The target is integration host factor subunit beta from Gluconacetobacter diazotrophicus: MTKSELIAELAAANPHLLSRDVELIVQTIFSEISAALARGDRVELRGFGAFTVKKRDARTGRNPRTGEMVAVDEKVVPFFKAGKELRERVNNGAPAED

Our starting design is a 79-residue minibinder: SRRLSLDEAIQLAMRLYRKEDSPEDEDEAEREALDYELMAKIPEAFIEENPDMSEEDREEVQKELAIYRRLIRQLRRRQ

This is the structural model for those sequences.
């Protein structure tokens, strides 16, 4: 699902609202998270989880034909982790699939 | 001066997703399931719109989102 698809879903569910108001709500969510991650900040969504940046190390591998070590550049990617309390509810609060 | 904060925008989106004008007789478990359903869509869109993520990176996030799907199933099964 994309951001545009989420906007469309919320707008369709609320036909009495202006589409631009729905768009503003969703765009605010995404722009605030994107801006924080661009700064290297963590974004806590209380009760749900957190967005973080994850640093992918520059790694080396071997070319299987030559044995030569090949460098892969390090980069920063977004990551999302579900909240600890949410994981505990799933594991402890109800019998697993019984 | 009337800028919408992240928290305010999330709260509004959750109300829109639940259709707050629905009767108050919906049970709390379904309302909560809808909140988790919406909140899972946000990180899903982030990873889908980021072409620089490897399949391994996407899979790690999808494993986290699977936790939400399990909780949603548990909440709806109790109905």
């Amino acid at each position: 699902m994309t951001k545009s698809e989420l906007i469309a879903e919320l707008a369709a569910a609320n036909p009495h609202l202006l589409s631009r108001d729905v768009e503003l709500i969703v765009q605010t969510i995404f722009s605030e998270i994107s801006a924080a991650l661009a700064r290297g900040d963590r974004v806590e969504l209380r009760g749900f989880g957190a967005f973080t940046v994850k640093k992918r190390d520059a790694r080396t591998g071997r070319n299987p034909r030559t044995g030569e070590m090949v460098a892969v550049d390090e980069k920063v990617v977004p990551f999302f982790k579900a909240g600890k309390e949410l994981r505990e509810r799933v594991n402890n609060g109800a019998p697993a699939e019984d | 001066s009337r800028r919408l904060s992240l928290d305010e925008a999330i709260q509004l989106a959750m109300r829109l997703y639940r259709k707050e004008d629905s009767p108050e007789d919906e049970d709390e478990a379904e309302r909560e399931a809808l909140d988790y359903e919406l909140m899972a869509k946000i990180p899903e869109a982030f990873i889908e719109e980021n072409p620089d993520m490897s399949e391994e990176d996407r899979e790690e996030v999808q494993k986290e989102l699977a936790i939400y799907r399990r909780l949603i199933r548990q909440l709806r099964r109790r109905q």

Let us begin with the site. The binder's first helix lies against the target's Ile25, Thr28 and Ile29. Its second reaches the target's Phe30, Ile33, Phe48 and Phe51, and its third runs past the target's Phe80, Leu86 and Val90. Around this hydrophobic surface lie charged target residues, including Lys3, Arg56, Arg87 and Arg89.

The structures and changes in binding we discuss all come from a computer model's assessment of predicted interfaces, with nothing measured. Each candidate carries mutations in the binder and is compared with the reference, the best design so far.

## Candidate 1: positions 49 and 73

We first combine p.Glu49Asn with p.Arg73Lys, and the pair is predicted to be neutral. The binder's Glu49, in helix 2, rests against the target's Lys3 and hydrogen bonds to its backbone. The shorter asparagine gives that up, while the binder's Leu38 picks up the target's Leu6. Position 73 has no lasting contact with either side chain. The starting design remains the reference.

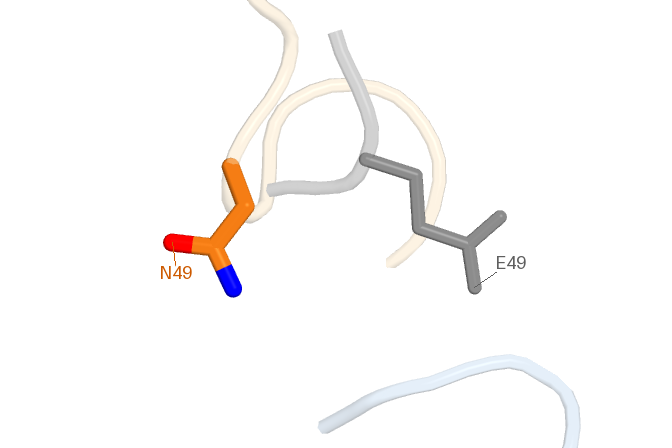
Here is p.Glu49Asn, with the old binder overlaid on the new pose, the old side chain gray and the new one orange; target residues, blue in these close-ups, are too distant to be drawn. Only one of the repeated predictions is pictured each time, with dashes for its possible hydrogen bonds; the text counts only contacts that most of the models share.

## Candidate 2: positions 43 and 71

With p.Pro43Ile and p.Leu71Met, the candidate ranks higher. Both positions keep their partners: the target's Phe51 and Phe80 for residue 43, and its Leu86, Arg89 and Val90 for residue 71.

So why the gain? Proline lacks the backbone NH that a helix uses for hydrogen bonding, so isoleucine may steady helix 2 while offering the aromatic rings more surface. Flexible methionine may settle better against the target's helix. Elsewhere, the binder's Glu49 gains a salt bridge to the target's Lys3, while the binder's Leu65 loses the target's Phe80. We cannot divide the credit, and both mutations enter the reference.

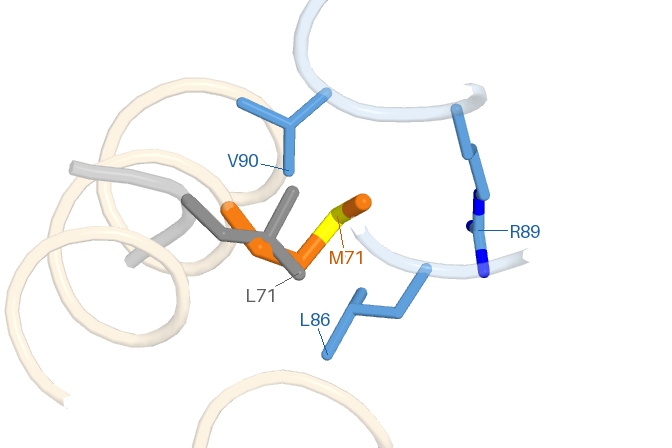
The p.Leu71Met mutation is shown with the target's Leu86, Arg89 and Val90.

## Candidate 3: positions 52 and 60

Next come p.Asp52Ser and p.Glu60Gly, together predicted to be harmless. The binder's loop residue Asp52 forms a salt bridge with the target's Lys75, and its Glu60, in helix 3, forms one with the target's Lys54. Serine and glycine lose these bridges and only graze the target. Such peripheral ion pairs may be worth little because water competes for the charges. We keep the reference.

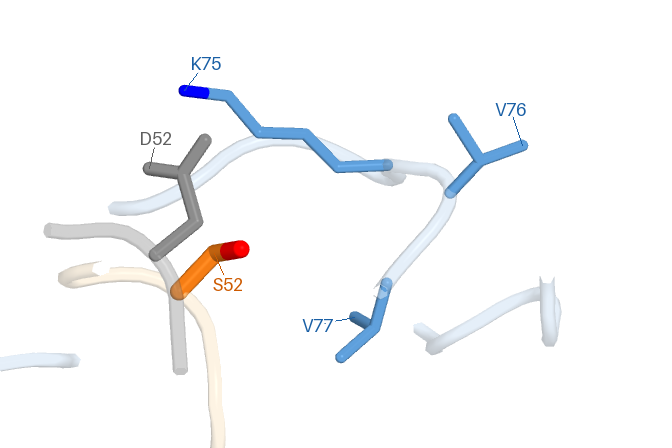
We see p.Asp52Ser beside the target's Lys75, Val76 and Val77.

## Candidate 4: positions 12 and 74

For p.Leu12Ile with p.Gln74Ile, the ranking is essentially unchanged. Residue 12, in helix 1, still meets the target's Ile25. In helix 3, the binder's Gln74 hydrogen bonds to the backbone of the target's Val90 and touches the stretch out to Pro95. Isoleucine cannot make that side-chain bond and retains only the target's Pro95, which suggests the bond is dispensable. Neither mutation is kept.

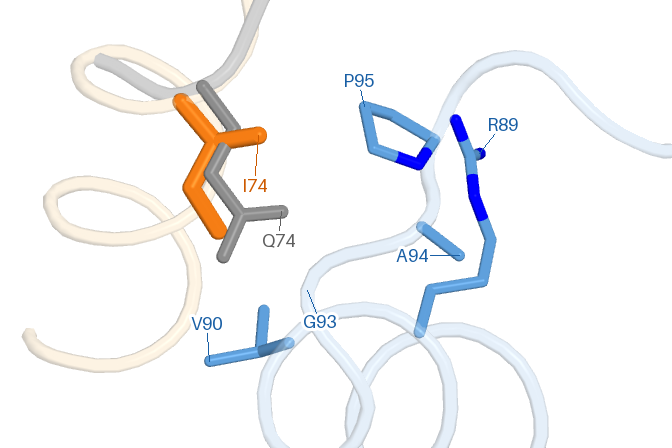
This view places p.Gln74Ile among the target's Arg89, Val90, Gly93, Ala94 and Pro95.

## Candidate 5: positions 12 and 35

The predicted effect of p.Leu12Met and p.Asp35Glu is negligible. Methionine covers the target's Ile25, as leucine and isoleucine do, so position 12 seems to accept several hydrophobic shapes. Glutamate lengthens the acid at binder position 35 but leans on the same target residue, Phe48. The reference stands.

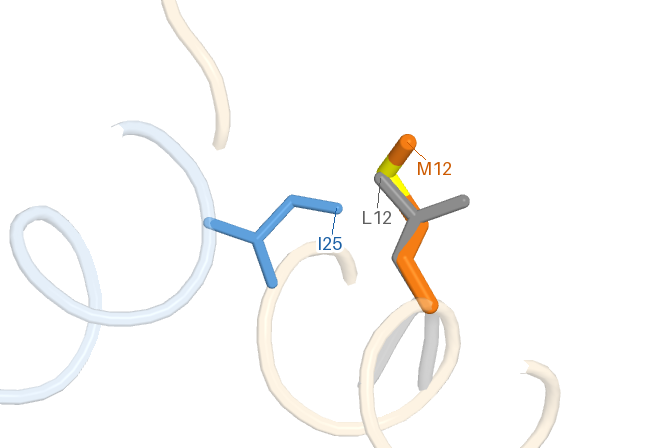
The p.Leu12Met mutation appears next to the target's Ile25.

## Candidate 6: positions 28 and 68

Now take p.Glu28Pro and p.Tyr68Phe, a combination expected to enhance affinity. The binder's Tyr68 sits among the target's Phe48, Phe80, Ala82 and Leu86, hydrogen bonding to the backbone of Phe48. Phenylalanine loses that bond and the Ala82 contact but keeps the other hydrophobic neighbors. The binder's Leu65 also regains the target's Phe80.

Burying a hydroxyl means stripping away its water, and perhaps this hydrogen bond does not repay the cost. Residue 28, in helix 2, has no persistent target contact before or after, though proline could act through the binder's own shape. Either mutation may be responsible, and both go forward into the new reference.

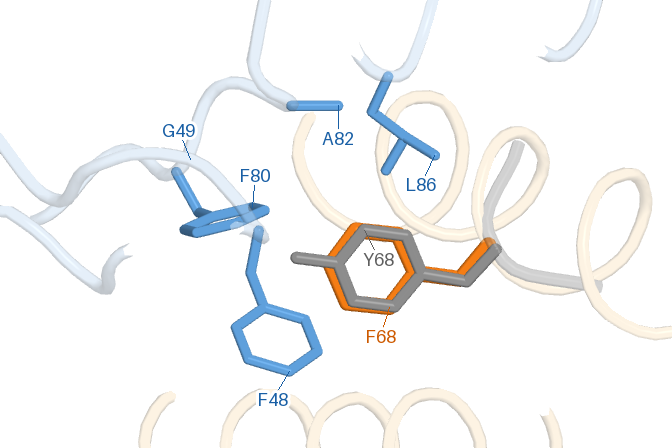
Around p.Tyr68Phe are the target's Phe48, Gly49, Phe80, Ala82 and Leu86.

## Candidate 7: positions 29 and 74

Pairing p.Ala29Leu with p.Gln74Leu is predicted to be neutral. Binder residue 29 stays out of the interface. Leucine at 74 trades the backbone hydrogen bond to the target's Val90 for nonpolar contact spanning Val90, Gly93 and Ala94. That looks like an even exchange, and we retain the reference.

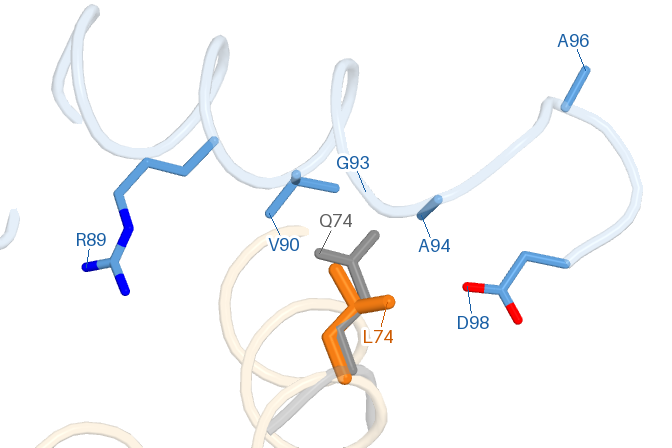
Here p.Gln74Leu is drawn with the target's Arg89, Val90, Gly93, Ala94, Ala96 and Asp98.

## Candidate 8: positions 14 and 57

With p.Met14Lys and p.Asp57Glu, the candidate ranks about level. Lysine at 14 still touches the target's Phe48, plausibly using its hydrocarbon stem in place of methionine. Glutamate at 57 preserves the salt bridge to the target's Arg56, although the binder's Glu60 loses its bridge to the target's Lys54. We take neither mutation forward.

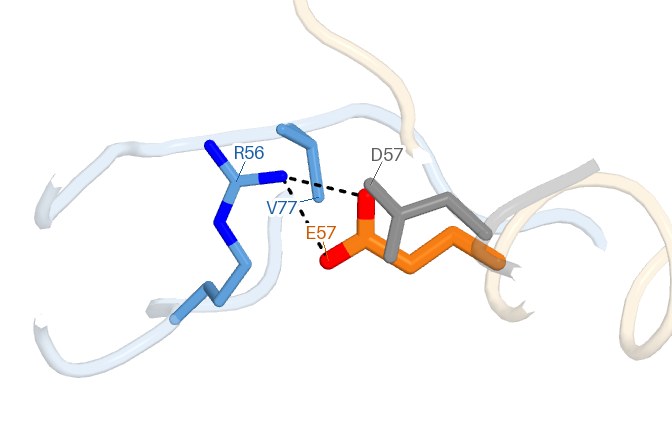
The p.Asp57Glu mutation is seen with the target's Arg56 and Val77.

## Candidate 9: positions 46 and 48

We turn to p.Phe46Tyr and p.Glu48Asn, which are expected to leave affinity much as it is. The binder's Phe46, in helix 2, nestles among the target's Phe30, Ile33, Ser34, Leu37, Phe51 and Pro78. Tyrosine keeps most of these, losing Leu37 and adding a hydrogen bond to Ser34. Asparagine at 48 preserves glutamate's bond to the backbone of the target's Met1. The reference is unchanged.

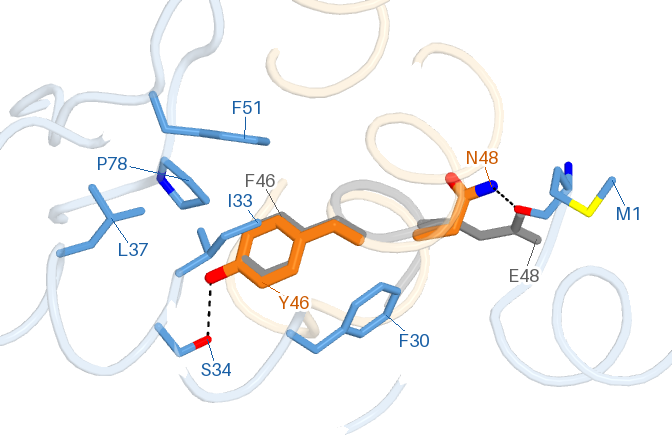
Both p.Phe46Tyr and p.Glu48Asn are shown, with the target's Met1, Phe30, Ile33, Ser34, Leu37, Phe51 and Pro78.

## Candidate 10: positions 19 and 74

Combining p.Lys19Gln with p.Gln74Leu has no clear predicted effect. Binder residue 19 is in a loop, merely brushing the target's Ala13 as lysine and its Asn14 as glutamine. Leu74 again swaps the hydrogen bond for contact with the target's Val90, Gly93 and Ala94. Neither site seems demanding, and the reference holds.

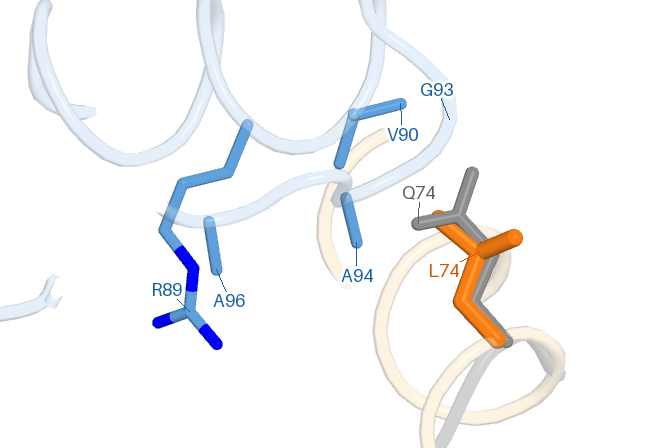
We view p.Gln74Leu against the target's Arg89, Val90, Gly93, Ala94 and Ala96.

## Candidate 11: positions 46 and 53

The mutations p.Phe46Tyr and p.Met53Val are jointly predicted to be harmless. The binder's Tyr46 again gains the bond to the target's Ser34 and lets go of its Leu37. In the binder's loop, valine reaches the target's Pro78 just as methionine does, so a smaller hydrophobic residue appears sufficient. We stay with the reference.

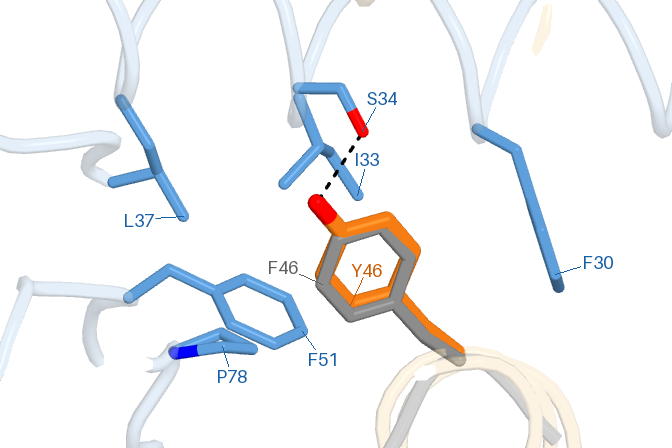
Surrounding p.Phe46Tyr are the target's Phe30, Ile33, Ser34, Leu37, Phe51 and Pro78.

## Candidate 12: positions 46 and 59

When p.Phe46Tyr accompanies p.Glu59Ala, the candidate ranks neither higher nor lower. Binder residue 59 does not engage the target in either form, so this is our clearest look at the tyrosine. Its bond to the target's Ser34 may simply offset hydroxyl burial and the lost contact with the target's Leu37. Neither mutation is adopted.

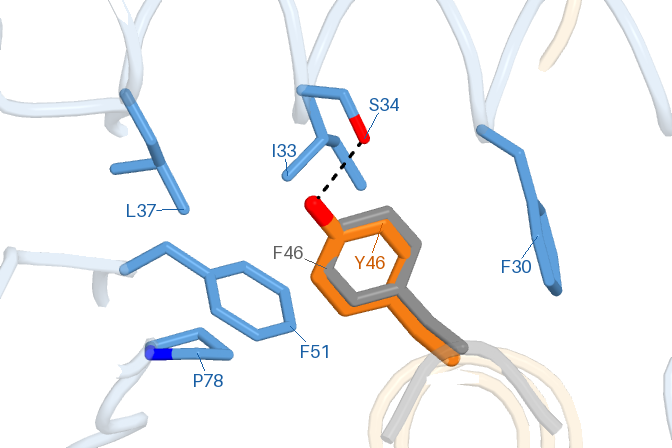
This close-up shows p.Phe46Tyr with the target's Phe30, Ile33, Ser34, Leu37, Phe51 and Pro78.

## Candidate 13: positions 36 and 53

Consider p.Tyr36Phe with p.Met53Val: the predicted effect is neutral. The binder's ring at 36 lies against the target's Phe48 and Leu86 with or without its hydroxyl, and its Val53 again meets the target's Pro78. The ring seems to do the work, and removing a hydroxyl evidently is no general recipe for improvement. The reference carries on.

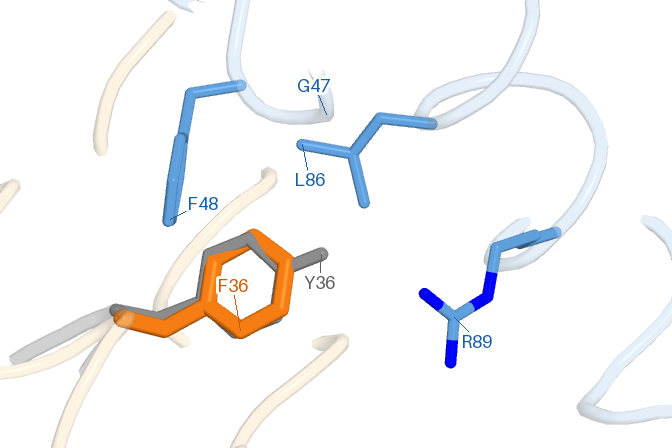
The p.Tyr36Phe mutation is set among the target's Gly47, Phe48, Leu86 and Arg89.

## Candidate 14: positions 13 and 49

With p.Ala13Lys and p.Glu49Asp, the candidate ranks far lower. The binder's Ala13, in helix 1, lightly touches the target's Leu10, Ile25 and Ile29, whereas lysine finds no stable partner. Along the same stretch, the binder's Leu4 and Ala9 lose the target's Thr28, and its Leu16 loses a backbone hydrogen bond to the target's Asn14. Aspartate at 49 only skims the target's Lys3 and Phe30, which glutamate contacts fully.

A long, charged side chain facing a hydrophobic patch could unseat helix 1. Since shortening residue 49 to asparagine is tolerated in the first candidate, lysine is the likelier cause, though it is never tested alone. Both mutations are dropped.

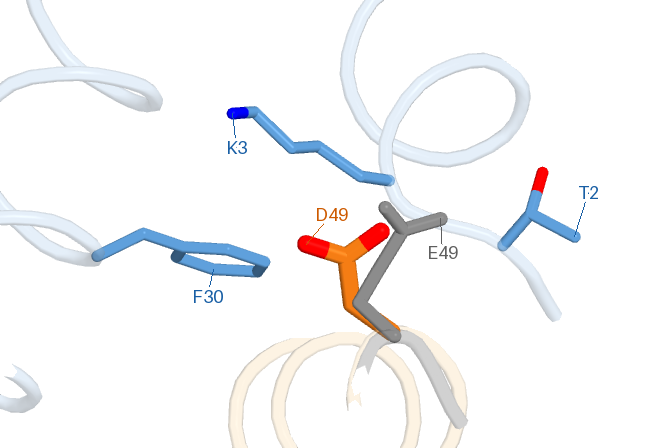
Here p.Glu49Asp appears with the target's Thr2, Lys3 and Phe30.

## Candidate 15: positions 43 and 71

The pair p.Ile43Leu and p.Met71Gln is predicted to be deleterious. Leucine at 43 keeps the target's Phe51 and Phe80. Glutamine at 71 keeps the target's Leu86 and Val90 but loses its Arg89. A polar amide probably suits this greasy patch less well than methionine or leucine, although the altered branching at 43 may also contribute. The reference keeps Ile43 and Met71.

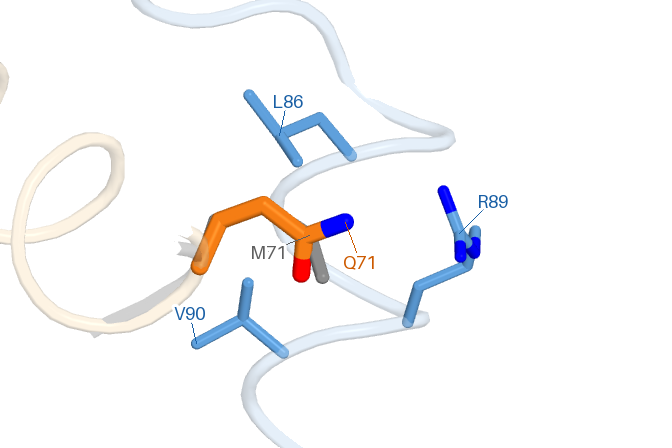
We see p.Met71Gln facing the target's Leu86, Arg89 and Val90.

## Candidate 16: positions 10 and 73

For p.Ile10Val with p.Arg73Lys, affinity is expected to stay about the same. Valine, one carbon smaller, still reaches the target's Ile29 from helix 1, and the binder's Leu6 picks up the target's Leu45. Binder residue 73 again stays clear of the interface. The reference is retained.

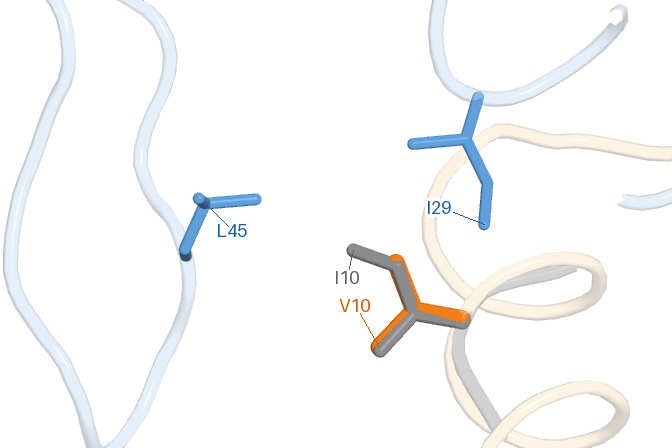
The p.Ile10Val mutation is drawn beside the target's Ile29 and Leu45.

## The design and its target

The best design overall is candidate 6: SRRLSLDEAIQLAMRLYRKEDSPEDEDPAEREALDYELMAKIIEAFIEENPDMSEEDREEVQKELAIFRRMIRQLRRRQ

It carries p.Glu28Pro, p.Pro43Ile, p.Tyr68Phe and p.Leu71Met, ranks higher than the start, and has a confidently predicted interface.

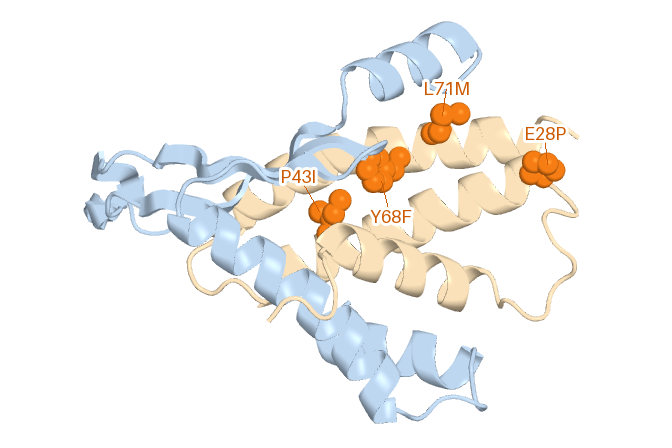
The whole final complex shows the target in pale blue and the binder in pale orange, with side chains that differ from the start as orange spheres.

What does this target want? The predictions favor hydrophobic coverage from all three binder helices. In helix 1, nonpolar residues at 6, 9, 10 and 12 cover the target's surface around Ile25 and Ile29, with small alanine at 13. In helix 2, either phenylalanine or tyrosine serves at 36 and 46, and Ile43 meets the target's Phe51 and Phe80. In helix 3, Phe68 and Met71 cover the target's Phe48, Leu86 and Val90 between them. The preferences at 43, 68 and 71, like that for Pro28, rest on paired mutations.

The rim looks more forgiving: the salt bridges from binder positions 52 and 60 and the hydrogen bond from 74 can go with little predicted cost. What the predictions disfavor is lysine at 13 paired with aspartate at 49, and glutamine at 71 paired with leucine at 43, most plausibly because each puts a charged or polar group against the target's hydrophobic surface.